The target was an acyl carrier protein from Eubacteriales.

Target sequence: MERLLLESMADILETEVEKLNLETEFKTEEYDWDSLKGYAILVMLEEEFQVEMPVDDFIEAKKIQDLFNYIHTHTDR

Starting nanobody, numbered sequentially along its chain: QVQLVESGGGLVQAGGSLRLSCAASGFLSNIRFIYWYRQAPGKEREWVAAILVRRNVTEYADSVKGRFTISRDNAKNTVYLQMNSLKPEDTAVYYCYVYRRREYWGQGTQVTVSA

A model of the two together, with the target as the first chain:
């Protein structure tokens, strides 16, 4: 779970997976953050982890840990 | 492991149109975005357009919005840039670009727009 999430995030953020961890703040200028990257993350969560993260929850997410926690609490469905 | 080949550039008068192609080959699984960038002489390379491959969601630089359209042919692994209402300011080498574990750039195709 964690490894797949980090690898997917590395491609979306256009960086090496070795530079990422769960504490990474992904909505920052370092990653040239824009709405298209946000949309790509929501699509990735649906297609790779079979979870639909509500936009309001995604707006509040700051760290990759927040995405991991959402996946962990919703994958039992 | 990814190869990108641009084509379709040329000389066109202002107000005219061109369609660029970016043919992708090699190991293409898990490519999420395909981008167009351009670089005018003496300037930095600048982003032009992006497409999120799986959903065909597109985004454009303000300077080209309404004039350029990025699209994809799923059957051919080809991305297009339709350029309408061309201006001399659009003169540049146009590159396609993907990121999959590292950067991949095409060789570029020259677009020249005469007044």
């Amino acid at each position: 779970m964690e490894r797949l999430l980090l690898e997917s995030m590395a491609d979306i953020l256009e960086t090496e997976v070795e530079k990422l961890n769960l504490e990474t703040e992904f909505k920052t200028e370092e990653y040239d953050w824009d709405s298209l990257k946000g949309y790509a993350i929501l699509v990735m969560l649906e297609e790779e982890f079979q979870v639909e993260m509500p936009v309001d929850d995604f707006i509040e997410a700051k760290k990759i840990q927040d995405l991991f926690n959402y996946i962990h609490t919703h994958t039992d469905r | 492991q990814v190869q990108l080949v641009e084509s379709g550039g040329g000389l066109v008068q202002a107000g005219g149109s061109l369609r660029l192609s970016c043919a992708a080959s090699g190991f293409l699984s898990n490519i999420r975005f395909i981008y167009w960038y351009r670089q005018a002489p003496g300037k930095e390379r600048e982003w032009v357009a992006a497409i999120l491959v799986r959903r065909n969601v597109t985004e454009y630089a303000d300077s080209v919005k309404g004039r350029f359209t990025i699209s994809r042919d799923n059957a051919k692994n080809t991305v297009y840039l339709q350029m309408n209402s061309l201006k001399p300011e659009d003169t540049a080498v146009y590159y396609c670009y993907v990121y999959r574990r590292r950067e991949y750039w095409g060789q570029g195709t020259q677009v020249t727009v005469s007044a």

All structures and binding effects described here were computed, and only experiments could confirm them.

## Variant 1: Y99F

Swapping Y99F into the nanobody's CDR3 left predicted binding about level with the starting design, which remained the reference for judging new variants. Y99 had rested against target D11, E14 and T15 and hydrogen-bonded to the T15 backbone. Phenylalanine kept only the E14 and T15 packing, suggesting that the hydroxyl was dispensable.

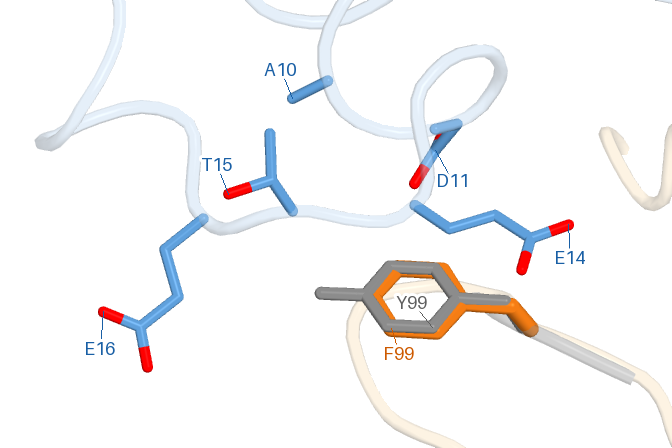
Y99F beside target D11, E14 and T15, with the old side chain gray, the new one orange and target residues blue. The close-ups each come from a single predicted structure, whose polar contacts are dashed; only those that persist from model to model count as bonds in the text.

## Variant 2: L52V and Y99S

Together, L52V in CDR2 and Y99S were predicted to destabilize the complex severely and were discarded. Binder L52 had lain against Y39 and A40 on a target helix. Shrinking two side chains probably removed too much packing, but the variant could not be placed reliably, and neither swap could be singled out.

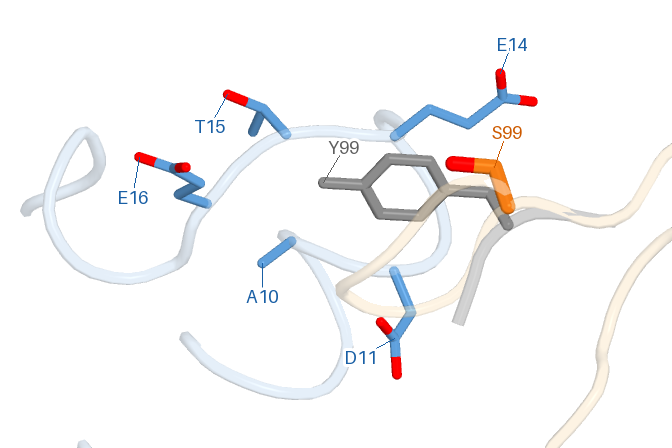
Y99S, overlaid on the earlier design's pose, near target D11, E14 and T15.

## Variant 3: V57I

The CDR2 swap V57I was predicted to boost binding and became the reference. Like valine, isoleucine touched target L36 and Y39, and its extra carbon may have filled this hydrophobic patch better. Nearby, binder L52 gained contact with target L36, and binder E59 formed a hydrogen bond to target S35.

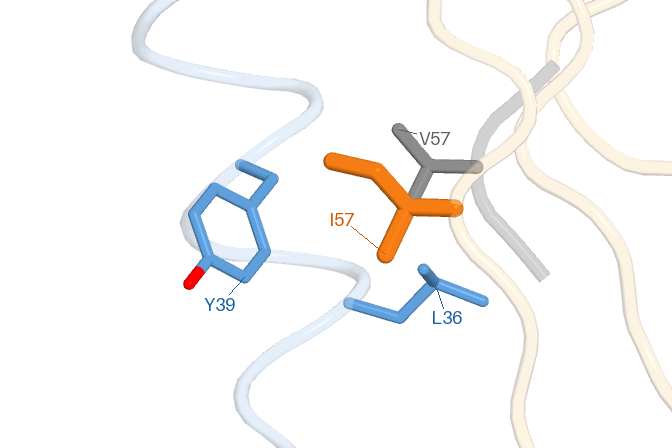
V57I next to target L36 and Y39.

## Variant 4: F33W and R55K

Combining F33W in CDR1 with R55K in CDR2 ranked far lower, so neither was kept. F33 had contacted target I12, L36, K37 and A40, while R55 had touched target V43 and formed a salt bridge with E46. No dependable pose emerged. Tryptophan may have been too bulky, or lysine a poor substitute for arginine's broad charged group.

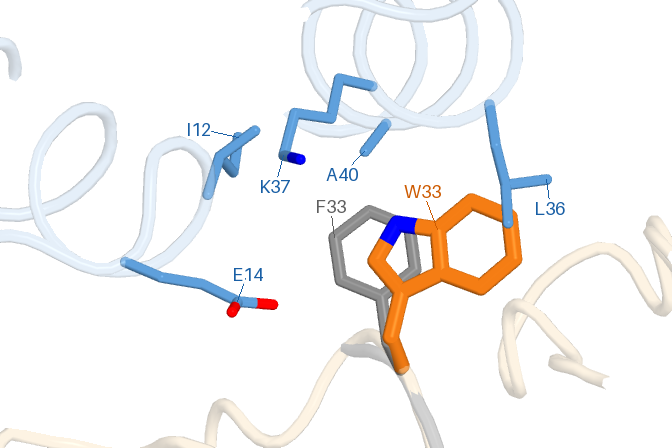
F33W, overlaid on the earlier design's pose, among target I12, L36, K37 and A40.

## Variant 5: L52Y

On its own, L52Y was predicted to diminish binding and was dropped. Leucine had nestled against target L36, Y39 and A40. The tyrosine variant's placement was uncertain, but a rigid ring with a polar tip plausibly fitted this patch less well.

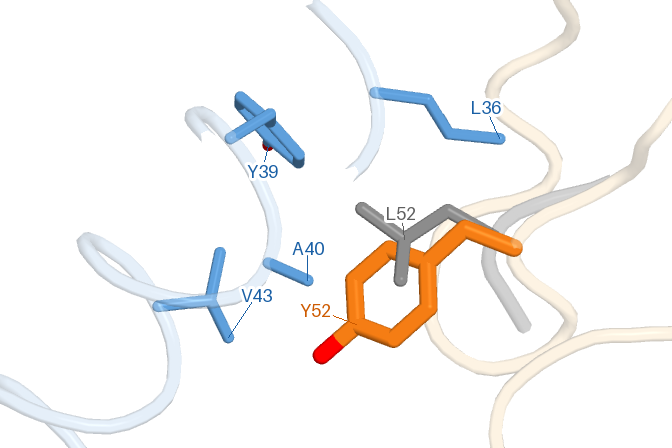
L52Y near target L36, Y39, A40 and V43.

## Variant 6: R100K

With R100K in CDR3, the ranking hardly moved and the reference stood. Lysine preserved arginine's salt bridge to target D11 and added some packing there, so either positive side chain seemed adequate.

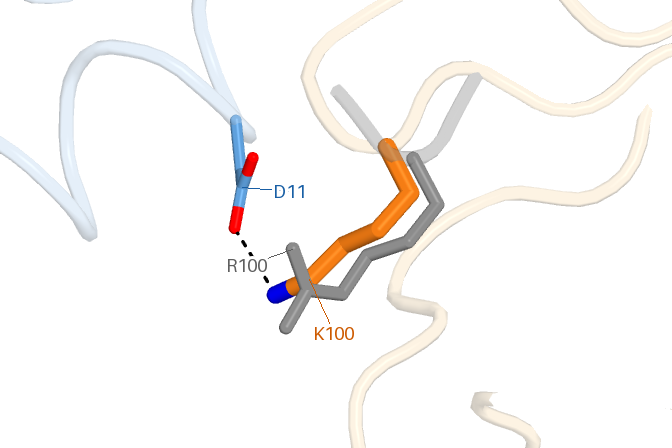
R100K beside target D11.

## Variant 7: Y99L and R101N

A sharp loss of predicted stability followed the CDR3 swaps Y99L and R101N, and both were abandoned. In the reference, Y99 lay against target E14, and the R101 backbone hydrogen-bonded to target D11. Asparagine could in principle keep a backbone bond, which cast suspicion on the lost ring, although the variant's pose was too uncertain to tell.

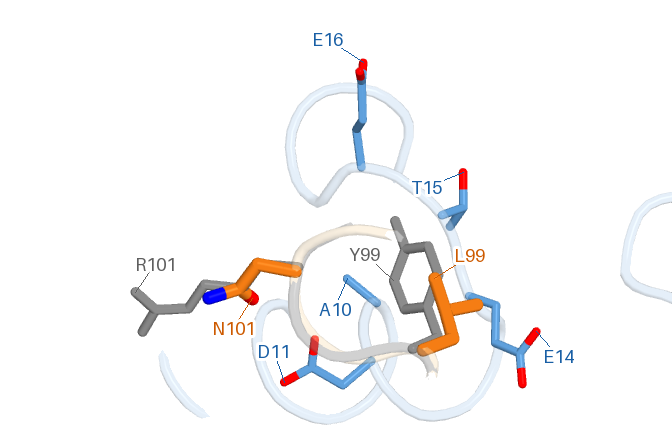
Y99L and R101N, overlaid on the earlier design's pose, near target D11, E14 and T15.

## Variant 8: L52F

The L52F variant ranked lower, and leucine stayed. Phenylalanine retained target L36 and A40 but traded Y39 for V43. Since both aromatic swaps had fared worse, ring size or shape was a likelier problem than tyrosine's hydroxyl.

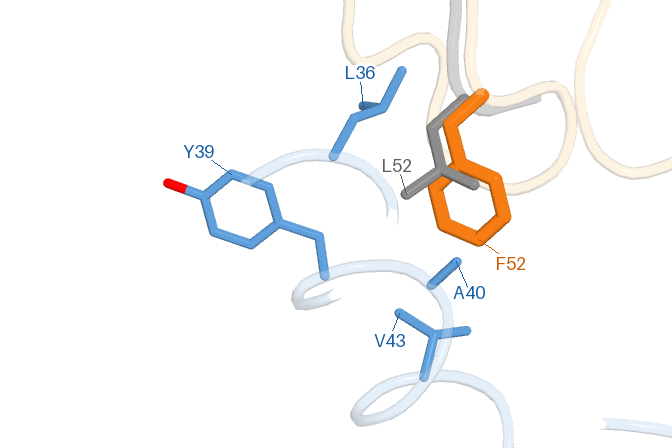
L52F among target L36, Y39, A40 and V43.

## Variant 9: F33I

F33I was predicted to stabilize the complex and joined V57I in the reference. Isoleucine kept target L36 and A40 while giving up I12 and K37, and binder L52 lost its L36 contact. However, binder R32 gained a hydrogen bond to target S8 and a salt bridge to D11, and binder Y97 settled against target E14. The smaller side chain may have let these neighbors seat better.

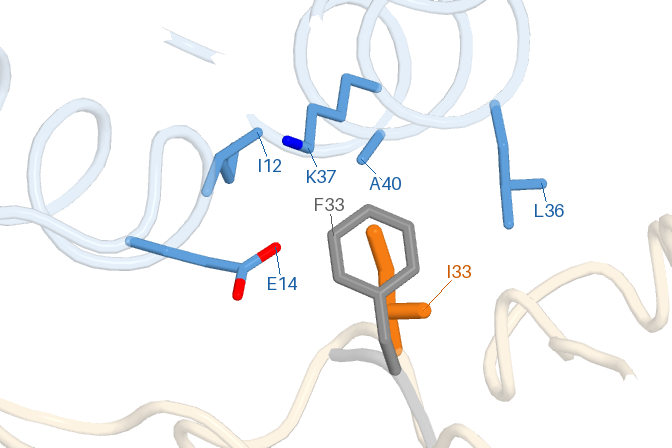
F33I among target I12, L36, K37 and A40.

## Variant 10: R54H and Y99M

Pairing R54H in CDR2 with Y99M greatly diminished predicted binding, and the pair was rejected. Histidine, usually uncharged, replaced the salt bridge to target E47 with a hydrogen bond and packing, and binder R55 also lost its bridge to E47. Methionine still touched target D11, E14 and T15 but lacked the backbone hydrogen bond. Either swap could have been responsible, and a new bridge from binder R101 to target E7 did not compensate.

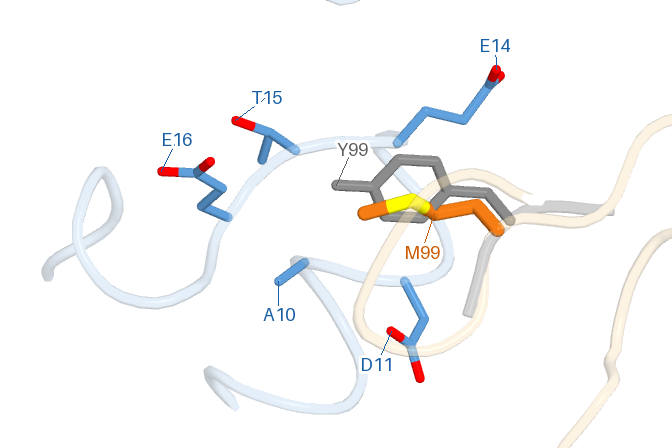
Y99M near target D11, E14 and T15.

## Variant 11: R100K

Retested alongside I33, R100K again made little predicted difference and was not adopted. Arginine had only grazed target D11 in this reference, whereas lysine lay against it and formed a salt bridge. Binder I33 lost contact with target L36, perhaps offsetting the gain.

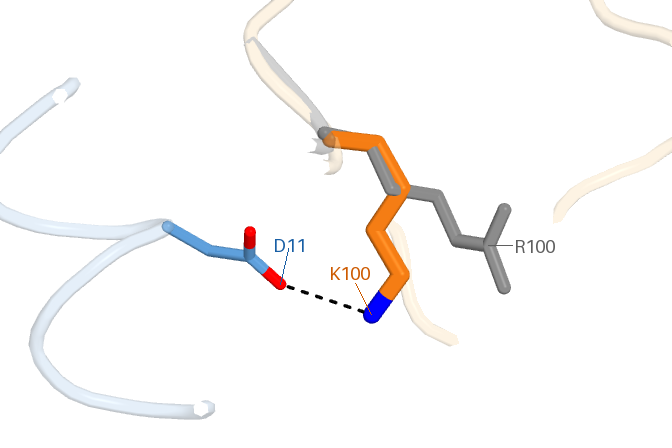
R100K next to target D11.

## Variant 12: A50G and I57V

The CDR2 swaps A50G and I57V ranked alongside the reference, which was retained. Binder position 50 only brushed target L36 either way, and valine still met L36 and Y39. Binder I33 gained target K37, while binder Y35 lost its hydrogen bond to target E14. Isoleucine's earlier advantage at 57 may therefore have depended on its surroundings.

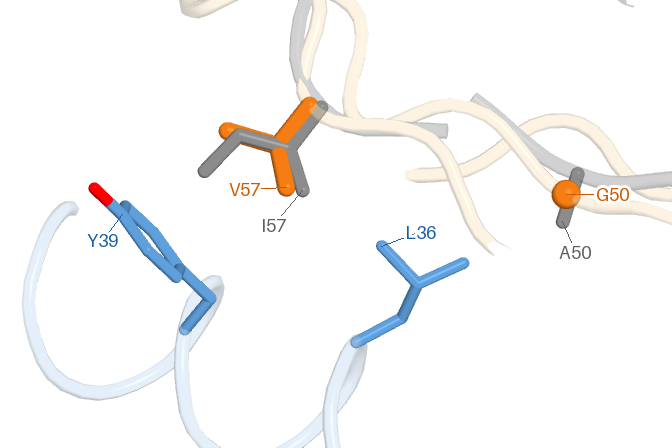
I57V and A50G with target L36 and Y39.

## Variant 13: N30S and Y99R

N30S in CDR1 with Y99R was predicted to destabilize the complex substantially, and neither went forward. Binder position 30 made no lasting target contact before or after. Arginine at 99 kept target E14 and T15, including the backbone hydrogen bond, but lost D11. Binder R55 also lost its bridge to target E47, and binder Y97 its packing against E14. Y99R was the likelier cause, though it was not tested alone.

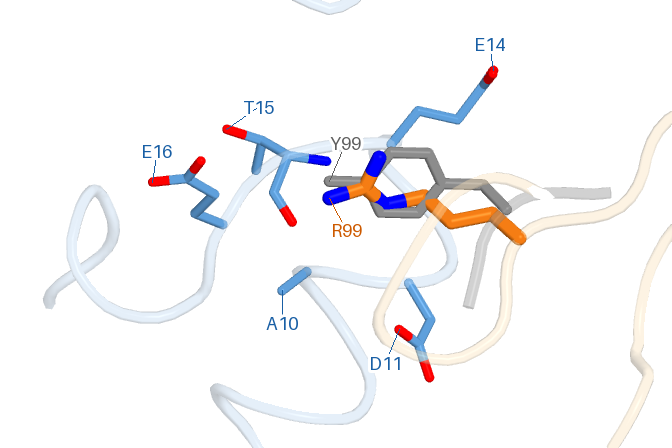
Y99R near target D11, E14 and T15.

## Variant 14: E103R

Reversing a CDR3 charge with E103R left the ranking essentially unchanged, so E103 stayed. Glutamate had no persistent partner, whereas arginine formed a salt bridge with target E14. Binder I33 meanwhile lost target L36. An exposed salt bridge may add little, because water already solvates both charges well.

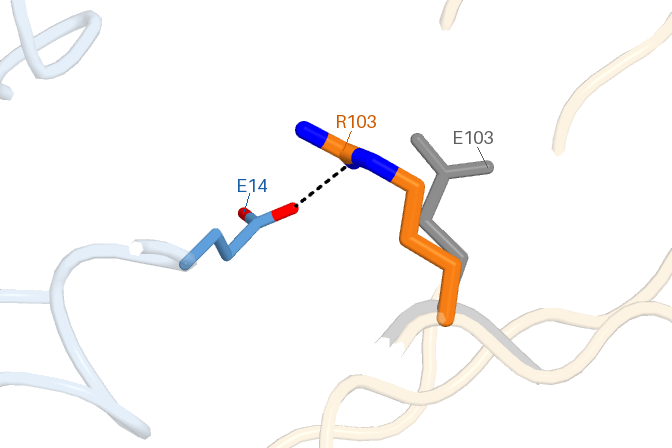
E103R beside target E14.

## Variant 15: E59D

E59D in CDR2 had no clear effect on predicted binding and was set aside. The shorter aspartate lost glutamate's hydrogen bond to target S35 and its contact with L36, while binder L52 regained L36. The glutamate's contacts thus appeared expendable.

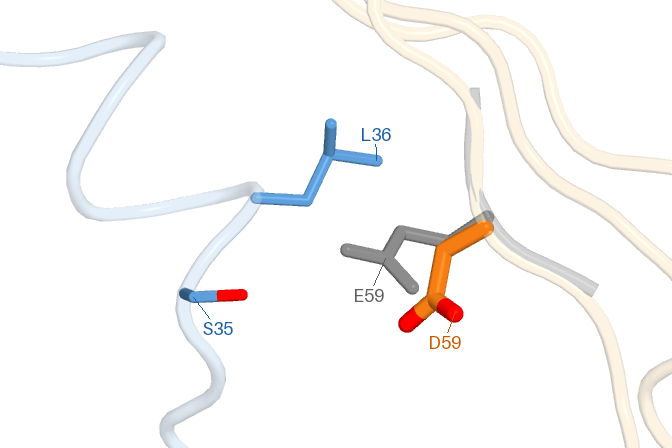
E59D near target S35 and L36.

## Variant 16: Y35F and E59Q

Y35F in CDR1 with E59Q ranked about even, leaving the reference intact. Phenylalanine exchanged the hydrogen bond to target E14 for packing, and glutamine preserved the contacts with target S35 and L36. Neither the hydroxyl at binder position 35 nor the charge at 59 seemed essential.

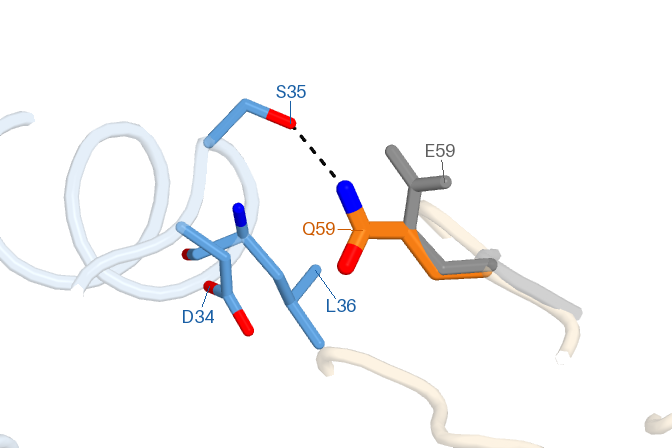
E59Q near target D34, S35 and L36.

## Variant 17: R32S and R100N

Predicted binding fell steeply with R32S in CDR1 and R100N, and both arginines were retained. R32 had bridged target D11 and E48, hydrogen-bonded to S8 and lain against S8 and I12. Serine merely skimmed I12. Binder position 100 had only marginal contact with D11 either way, so losing R32 probably mattered more, although both swaps removed positive charge facing an acidic surface.

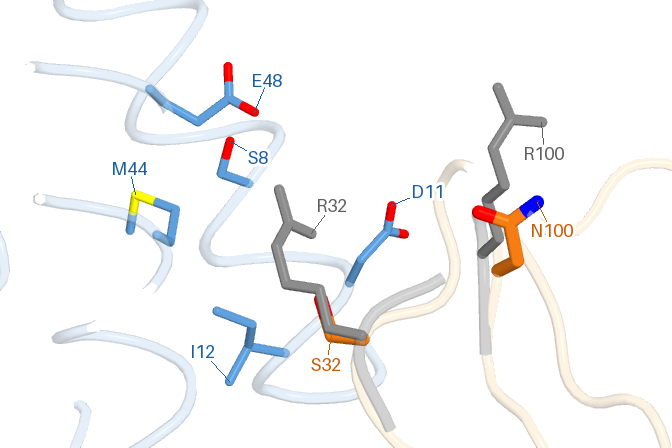
R32S and R100N with target S8, D11, I12 and E48.

## Variant 18: E59T and R100K

Together, E59T and R100K were predicted to boost binding and formed the new reference. Threonine kept target L36 but dropped the S35 hydrogen bond, and lysine made a salt bridge to target D11. Binder L52 gained L36 as I33 lost it. Because R100K alone had been neutral, the benefit probably required threonine, by itself or with lysine. Charge removal seemed an incomplete explanation, since the E59Q variant had brought no gain.

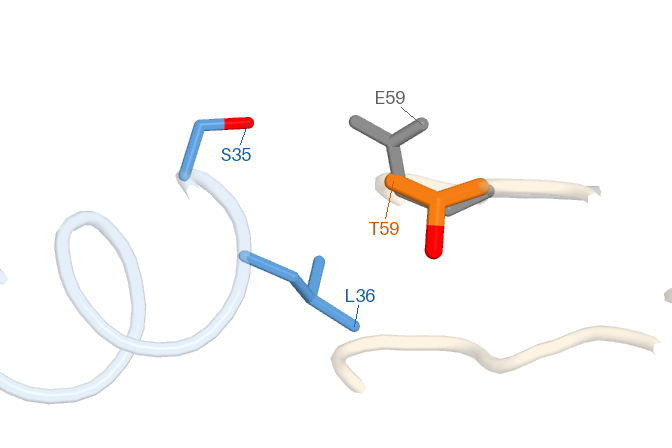
E59T beside target S35 and L36.

## Variant 19: E103R

In this new background, E103R once more ranked level and was not kept. Glutamate had made no stable contact, and arginine now only just reached target E14, consistent with a peripheral position.

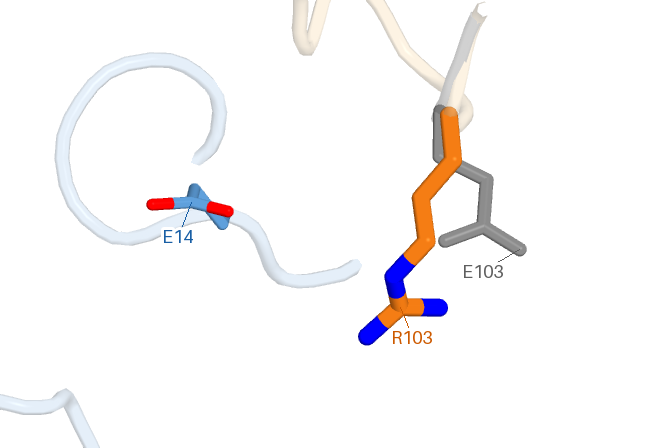
E103R near target E14.

## What the target favored

The best design was variant 18, carrying F33I, V57I, E59T and R100K. It ranked far higher than the starting nanobody, and its interface was predicted with moderate confidence.

Final sequence: QVQLVESGGGLVQAGGSLRLSCAASGFLSNIRIIYWYRQAPGKEREWVAAILVRRNITTYADSVKGRFTISRDNAKNTVYLQMNSLKPEDTAVYYCYVYKRREYWGQGTQVTVSA

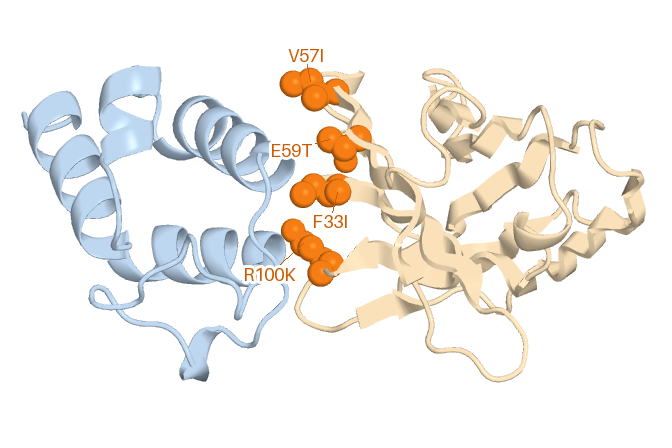
The final complex, with the target pale blue, the binder pale orange and side chains that differ from the start as orange spheres.

The predictions favored aliphatic side chains against the target helix bearing L36, Y39 and A40: isoleucine at binder position 33, leucine at 52 and, depending on context, isoleucine at 57. Threonine at 59 suited the edge of this patch when paired with K100. Aromatic rings at 33 and 52 were less favorable.

Around that patch, the models favored positive binder residues facing target acids: R32 with D11 and E48, R54 with E47, R55 with E46 and E47, and lysine or arginine at 100 with D11. Extra charge at 103 brought no predicted benefit.

At the target's E14–T15 loop, the favored designs kept aromatic rings at binder positions 35, 97 and 99, with phenylalanine tolerated at 35 and 99. The predictions argued against removing the ring at 99 or replacing R32, R54 or R55, although each of those losses was seen only in combination with another swap.